Designing a minibinder against ribosomal protein L29

The target is 50S ribosomal protein L29 from Chromatiaceae, a component of the large ribosomal subunit. Its binding site is a helical surface where leucines and aromatic rings lie among charged and polar side chains.

Target sequence: MPNDLDSAERLAIPDFMEDRQSDALERREARIRLAKLEADIAYFQARLELIGEPNSSHRAAQRKLFHLLHKATAKQILDTRRRHTELR

Starting binder, 94 residues: SETDRRVFRYLVRIARILDEIQEVLRKLKRAPPGSAEARALRAEAKRLLRELRRYMRKLRKDVKGAKDKEMKDVAEDLLASGIVRDIREELKRN

Folding the sequences together gives this model.
């Protein structure tokens, strides 16, 4: 078995494989984005649970902020899944 | 709109900065007074507070042009809340 596969593996990728690399990059980027969004929504949900009932205008504003971010993140997750149905 | 995207991005940053400040202040309350740890935590809190003020100013500048009503209401409540003043006062006590 030849040990020169290093050179063959470094040879130019055929043009049709460039399109497959671009598609793979797009799928990987979508997967990364979805993972970040899912981490974000878990974080916002935990923060909403910890804040509980606001006892100051500062706490009330903070709760509204995390609620807005939670809702926006949930929407982004749904939109991302619709565009990339094979990811989930 | 572009303004809505900027305002949302500022709100995300503000939320994360507030969480970092809360953690730093929690650690500061438990650190030995006068220690190197307490000094480092105070310096970190001051840096985070400067960053918070920066994003609060950006938010104030752009919020009036935002079109998303719920986001605009949240942003305006945050700007009126006195949160920067409250954090500064808590930092002075520690």
């Amino acid at each position: 078995m030849p040990n020169d596969l290093d050179s063959a593996e470094r040879l130019a990728i055929p043009d049709f494989m460039e399109d497959r690399q671009s598609d793979a990059l797009e799928r990987r980027e979508a997967r990364i984005r979805l993972a970040k969004l899912e981490a974000d929504i878990a974080y916002f949900q935990a923060r909403l649970e910890l804040i509980g009932e606001p006892n100051s205008s500062h706490r009330a504003a903070q709760r509204k902020l995390f609620h807005l971010l939670h809702k926006a993140t949930a929407k982004q997750i749904l939109d991302t899944r619709r565009r990339h149905t094979e990811l989930r | 709109s572009e303004t809505d995207r900027r305002v949302f991005r500022y709100l995300v940053r503000i939320a994360r900065i507030l969480d970092e400040i809360q953690e730093v202040l929690r650690k500061l309350k438990r650190a030995p007074p006068g220690s190197a740890e307490a000094r480092a935590l105070r310096a970190e809190a001051k840096r985070l507070l400067r960053e918070l003020r920066r994003y609060m100013r950006k938010l104030r500048k752009d919020v009036k042009g935002a079109k998303d009503k719920e986001m605009k209401d949240v942003a305006e409540d945050l700007l009126a809340s006195g949160i920067v003043r409250d954090i500064r006062e808590e930092l002075k006590r520690n």

All structures and binding outcomes here are computational estimates, and none has been measured. Each round edits the running best, initially the starting binder.

Q: Round 1 changes leucine 11 to phenylalanine, glutamate 70 to arginine and leucine 78 to phenylalanine. Leu11 rests on target Leu65, Glu70 meets target Leu68 and Lys71, and Leu78 grazes target Ala61 and Leu65. What happens to the interaction?

A: It is predicted to loosen. The variant cannot be placed reliably, so its contacts are unknown. Crowding by the rings or repulsion from target Lys71 could contribute.

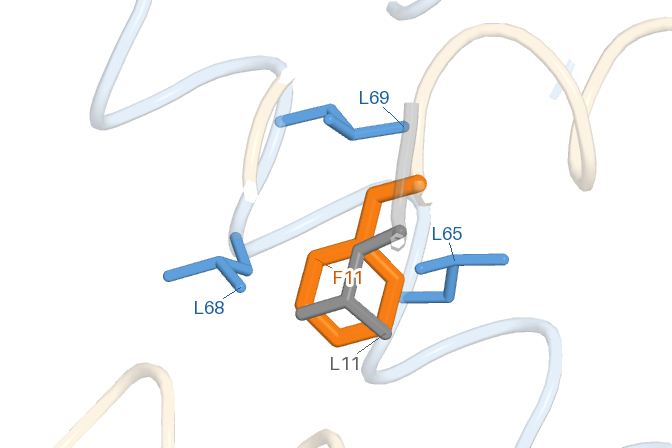
Leucine 11 to phenylalanine, with the old side chain gray, the new one orange, and target Leu65, Leu68 and Leu69 blue. Each close-up shows one of several predicted models, with close polar atoms joined by dashes; the text counts only contacts that most of the models share.

Q: Round 2 changes valine 74 to phenylalanine in helix 3, where the valine nestles against target Lys64, Leu65 and Leu68. Is this a downgrade?

A: Yes, a predicted downgrade. The ring touches the same residues, but binder Asp19 loses its packing against target Tyr43. The extra bulk may disturb how the binder sits.

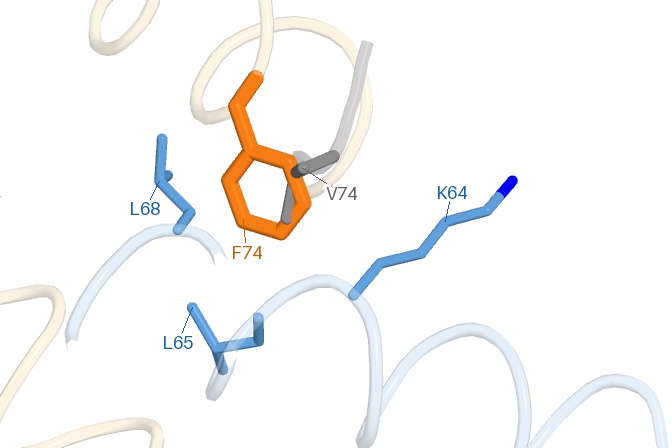
Valine 74 to phenylalanine, beside target Lys64, Leu65 and Leu68.

Q: Round 3 changes aspartate 19 to glycine in helix 1. The aspartate hydrogen-bonds to target Tyr43 and forms a salt bridge with target Arg47. Is binding stronger or weaker?

A: Stronger, by prediction, and this becomes the running best. Gly19 hardly reaches either residue, but binder Leu18 and Ile83 now meet target Gln62. Removing the side chain may let the helices settle more snugly, outweighing the lost polar bonds.

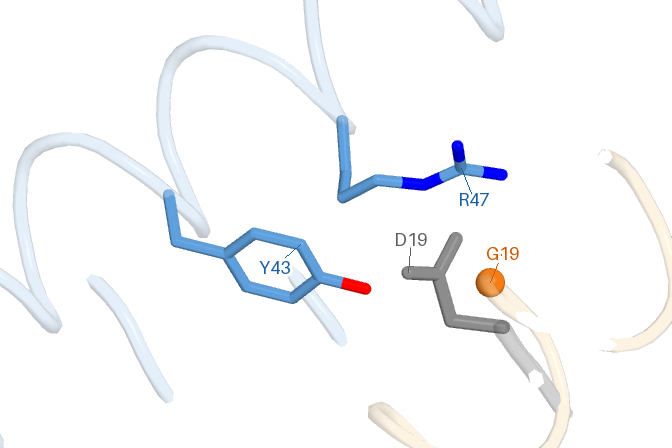
Aspartate 19 to glycine, beside target Tyr43 and Arg47.

Q: Round 4 changes leucine 11 to phenylalanine, alanine 15 to isoleucine and glutamate 70 to valine. Leu11 and Ala15 share target Leu65, Ala15 also touches target Phe66, and Glu70 meets target Leu68 and Lys71. Does binding drop?

A: Yes, predicted binding drops sharply, and no dependable arrangement emerges. Larger side chains at 11 and 15 may overfill the hydrophobic patch, though neither is tested alone.

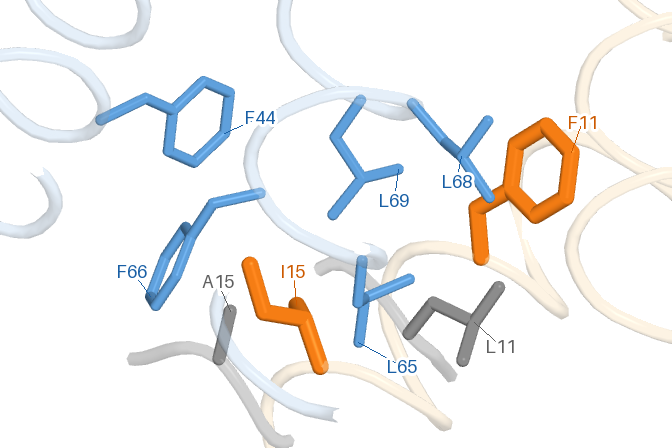
Alanine 15 to isoleucine and leucine 11 to phenylalanine, near target Phe44, Leu65, Phe66, Leu68 and Leu69.

Q: Round 5 changes glutamine 22 to tryptophan in helix 1, replacing a hydrogen-bond partner of target Arg47. What does this do to the interaction?

A: Nothing notable; the modelled interaction holds, and the edit is not kept. Trp22 lies against target His58 and Gln62 and hydrogen-bonds to the latter, while binder Asp86 loses its hydrogen bond to that histidine. Gains and losses plausibly cancel.

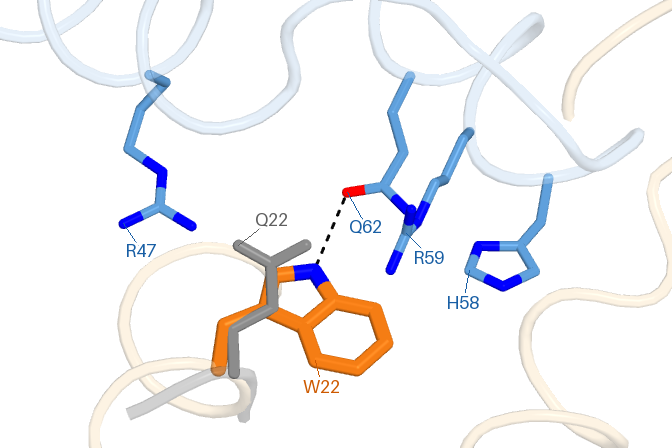
Glutamine 22 to tryptophan, among target Arg47, His58, Arg59 and Gln62.

Q: Round 6 changes phenylalanine 8 to isoleucine, leucine 11 to valine and isoleucine 83 to tyrosine. Phe8 covers target Leu69 and Ala72, Leu11 touches target Leu65, and Ile83, in helix 4, meets target His58 and Gln62. Should this count as a downgrade?

A: Yes, a large predicted downgrade. No trustworthy complex is available to explain it, but trimming two hydrophobic side chains may leave gaps, and tyrosine may fit poorly.

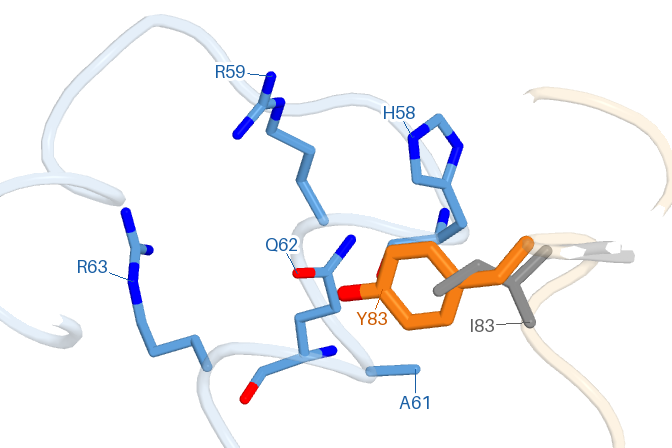
Isoleucine 83 to tyrosine, laid onto the earlier pose near target His58, Ala61 and Gln62.

Q: Round 7 changes glycine 19 to aspartate, glutamate 20 to arginine and methionine 71 to leucine. Gly19 skims target Tyr43 and Arg47, Glu20 has no stable partner, and Met71 leans on target Leu68. Stronger binding, or weaker?

A: Much weaker, as computed. Asp19 regains its polar bonds, Arg20 finds no lasting contact, Leu71 scarcely reaches target Leu68, and binder Ser81 leaves target His58. Round 3 suggests the aspartate bears some blame, and thinner packing at 71 may add to it.

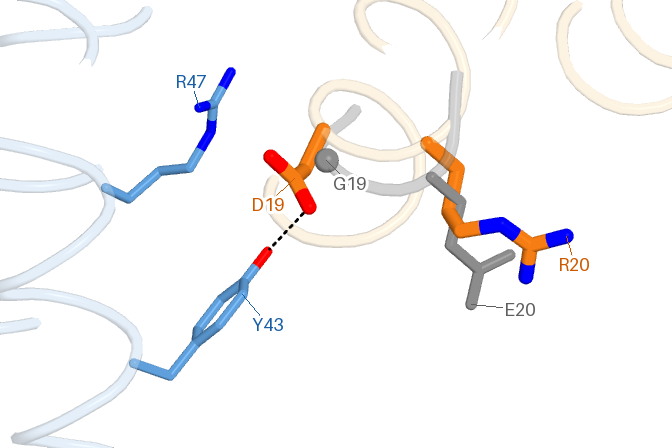
Glycine 19 to aspartate and glutamate 20 to arginine, with target Tyr43 and Arg47.

Q: Round 8 changes valine 74 to phenylalanine again, now with Gly19 present. The valine sits against target Lys64, Leu65 and Leu68. Does binding fall?

A: Yes, it is predicted to fall steeply, and the binder's placement becomes uncertain. Together with round 2, this suggests too little room for a ring.

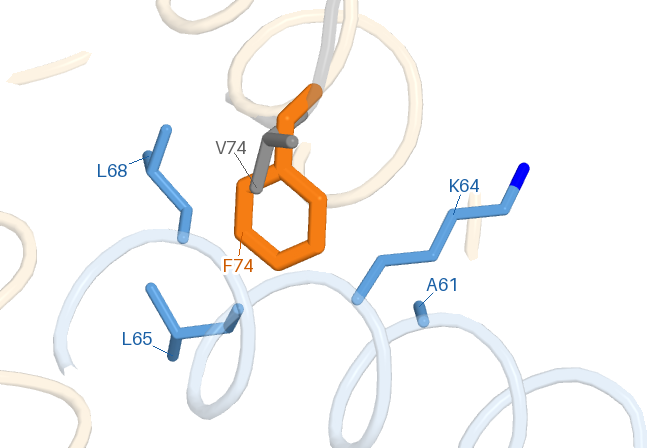
Valine 74 to phenylalanine, laid onto the earlier pose beside target Ala61, Lys64, Leu65 and Leu68.

Q: Round 9 changes arginine 16 to phenylalanine, glutamine 22 to aspartate and isoleucine 83 to valine. Arg16 pairs with target Asp40 and touches target Tyr43, Gln22 hydrogen-bonds to target Arg47, and Ile83 meets target His58 and Gln62. How does the interaction respond?

A: It tightens in the prediction, and all three edits carry forward. Phe16 lies against target Tyr43 and Phe44, Asp22 forms salt bridges with target Arg47 and Arg59, and Val83 retains target His58. A ring among aromatics and an acid between arginines both make chemical sense, but their contributions cannot be separated.

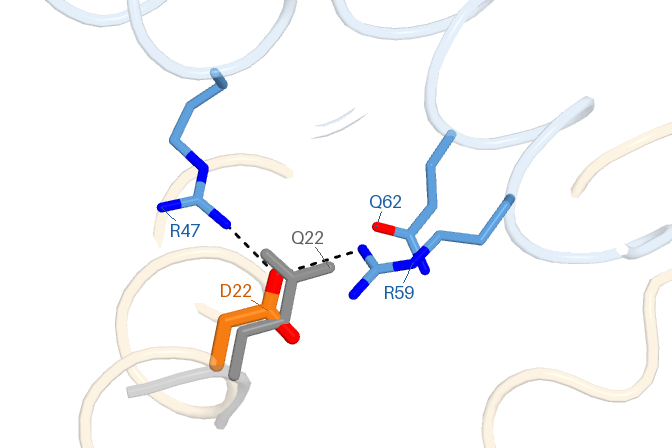
Glutamine 22 to aspartate, with target Arg47, Arg59 and Gln62.

Q: Round 10 changes serine 81 to leucine in helix 3, where the serine touches target His58. Is this a step down from the running best?

A: Yes, a predicted step down. Leu81 contacts target Ser57 and Ala61 instead. Despite other new contacts nearby, binder Asp86 loses target His58 and binder Val74 loses target Lys64. The larger side chain seems to rearrange this corner unfavorably.

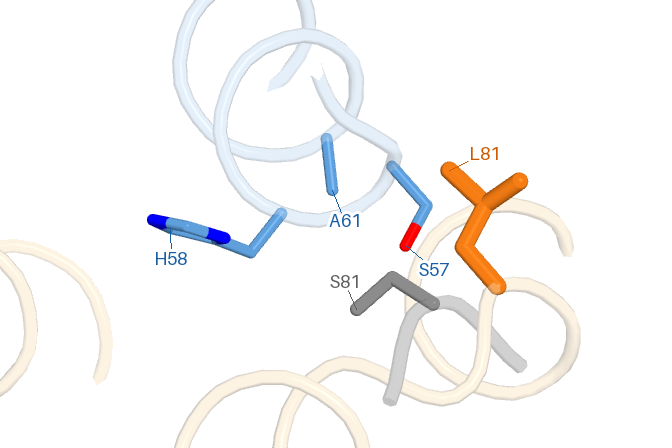
Serine 81 to leucine, beside target Ser57, His58 and Ala61.

Q: Round 11 changes glutamate 70 to isoleucine in helix 3. The glutamate rests on target Leu68 and forms a salt bridge with target Lys71. Which describes the binding, stronger or weaker?

A: Neither; it is computed to be about equal, and Glu70 stays. Ile70 only brushes target Leu68, and the salt bridge is gone, so that pairing probably contributes little.

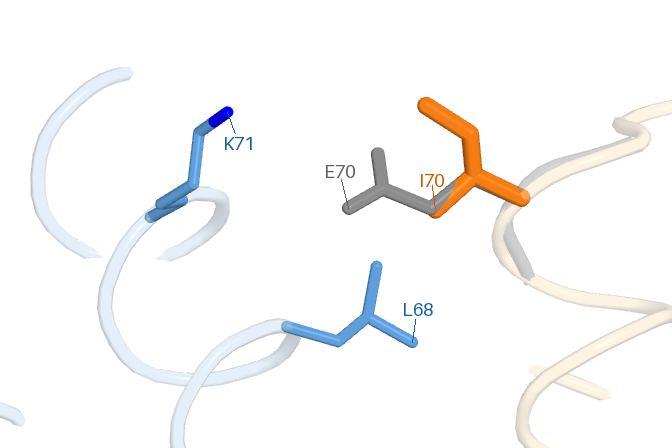
Glutamate 70 to isoleucine, beside target Leu68 and Lys71.

Q: Round 12 changes phenylalanine 8 to lysine, aspartate 22 to valine and serine 81 to glutamate. Phe8 covers target Leu69 and Ala72, Asp22 pairs with target Arg47 and Arg59, and Ser81 touches target His58. Does binding drop?

A: Yes, expected binding drops greatly. Lys8 hydrogen-bonds to target Gln76 and Glu81 to target Ser57, while Val22 merely grazes target Arg47. The new bonds apparently cannot replace the lost hydrophobic packing and salt bridges.

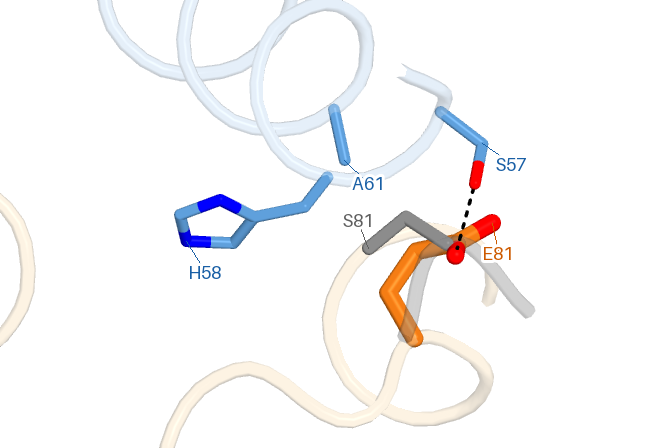
Serine 81 to glutamate, beside target Ser57, His58 and Ala61.

Q: Round 13 changes phenylalanine 8 to leucine, leucine 11 to tyrosine and glycine 19 to tryptophan. Phe8 and Leu11 together cover target Leu65, Leu69 and Ala72, while Gly19 skims target Tyr43 and Arg47. What becomes of the interaction?

A: The modelled interaction loosens greatly, and the binder shifts. Trp19 meets target Asp4 and Arg47, Tyr11 meets target Leu65 and Leu68, and Leu8 hardly reaches target Leu69. Binder Phe16 loses target Phe44, and binder Asp22 loses target Arg47. Bulk at 19 may displace helix 1, though the other edits could too.

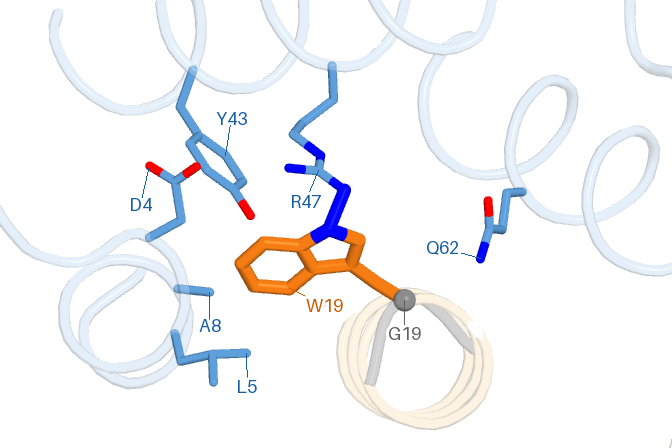
Glycine 19 to tryptophan, with the old binder laid onto the new pose near target Asp4, Tyr43 and Arg47.

Q: Round 14 changes threonine 3 to valine, valine 12 to arginine and glutamate 20 to glycine, all in helix 1. Thr3 has no consistent target contact, Val12 touches target Leu69, and Glu20 brushes target Tyr43. Is this a downgrade?

A: No, a predicted upgrade, and it becomes the running best. Arg12 forms a salt bridge with target Asp40, which lost its binder partner in round 9. Contacts at 3 and 20 are unchanged, making that bridge a plausible but unproven cause.

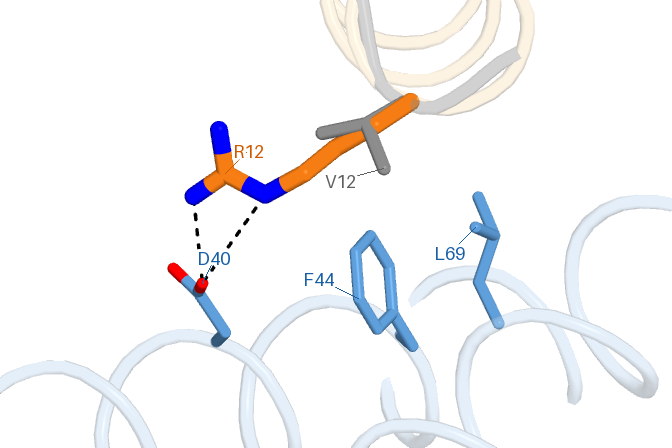
Valine 12 to arginine, with target Asp40, Phe44 and Leu69.

Q: Round 15 changes phenylalanine 16 to arginine, glycine 20 to arginine and methionine 71 to leucine. Phe16 lies on target Tyr43 and Phe44, Gly20 skims that tyrosine, and Met71 leans on target Leu68. Is binding stronger or weaker?

A: Weaker, by prediction. Arg16 pairs with target Asp40 and keeps the tyrosine contact but loses target Phe44. Arg20 has no stable partner, and Leu71 only grazes target Leu68. Reduced hydrophobic packing is a likely cost.

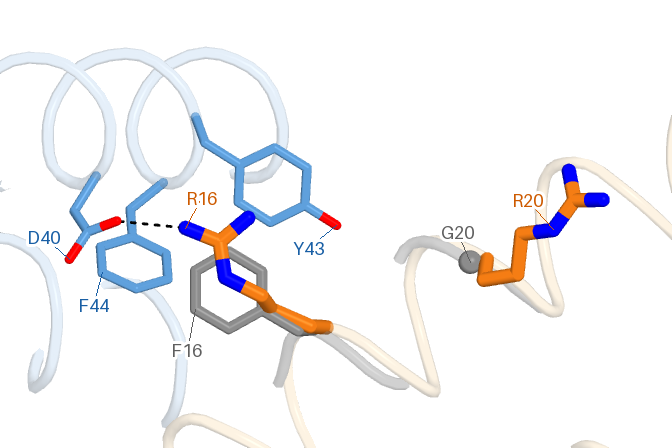
Phenylalanine 16 to arginine and glycine 20 to arginine, with target Asp40, Tyr43 and Phe44.

Q: Round 16 changes glutamate 23 to alanine in helix 1, where the glutamate makes no lasting target contact. Does binding drop?

A: No, predicted binding holds steady, and the edit is not kept. Ala23 also lacks a partner, which probably explains the indifference.

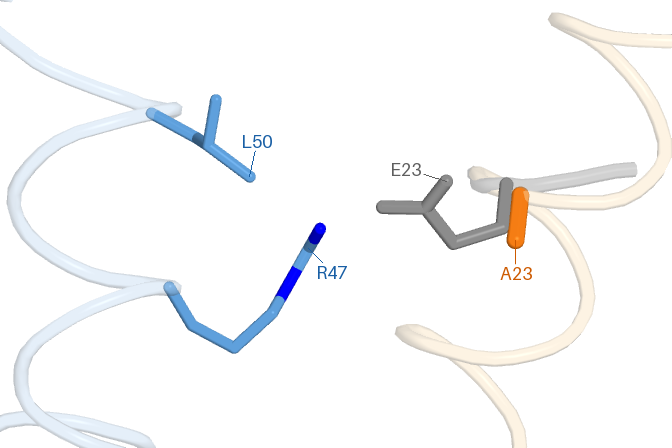
Glutamate 23 to alanine, with target Arg47 and Leu50.

The overall best design comes from round 14 and is predicted to bind far better than the start. Its new residues are Val3, Arg12, Phe16, Gly19, Gly20, Asp22 and Val83.

Final sequence: SEVDRRVFRYLRRIAFILGGIDEVLRKLKRAPPGSAEARALRAEAKRLLRELRRYMRKLRKDVKGAKDKEMKDVAEDLLASGVVRDIREELKRN

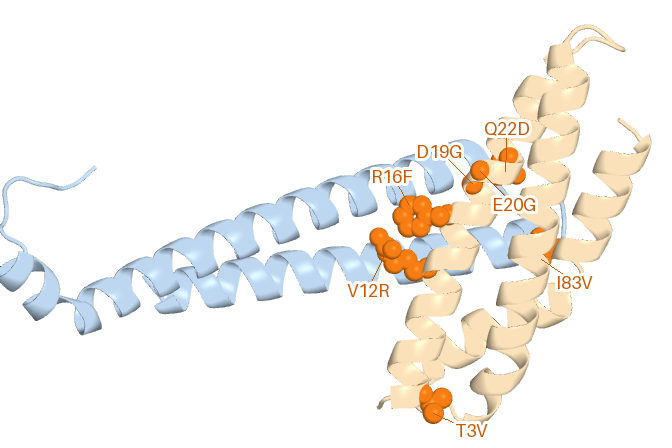
The final complex, with the target pale blue, the binder pale orange, and side chains that differ from the start as orange spheres.

The predictions favor a closely fitted hydrophobic center, with binder Phe8, Leu11, Ala15, Met71 and Val74 covering target Leu65, Phe66, Leu68 and Leu69. They favor glycine at binder position 19, the only improvement isolated by a single edit. Grouped edits support an aromatic ring at 16 against target Tyr43 and Phe44, a positive charge at 12 for target Asp40, and an acid at 22 for target Arg59. Compact binder residues Ser81, Val83 and Asp86 gather around target His58, while binder positions 23 and 70 tolerate the single edits tried.

The predictions disfavor a ring at 74, leucine at 81 and, less certainly, replacing binder Phe8, Leu11 or Met71. On this surface, a good fit appears to matter more than added bulk or extra polar bonds.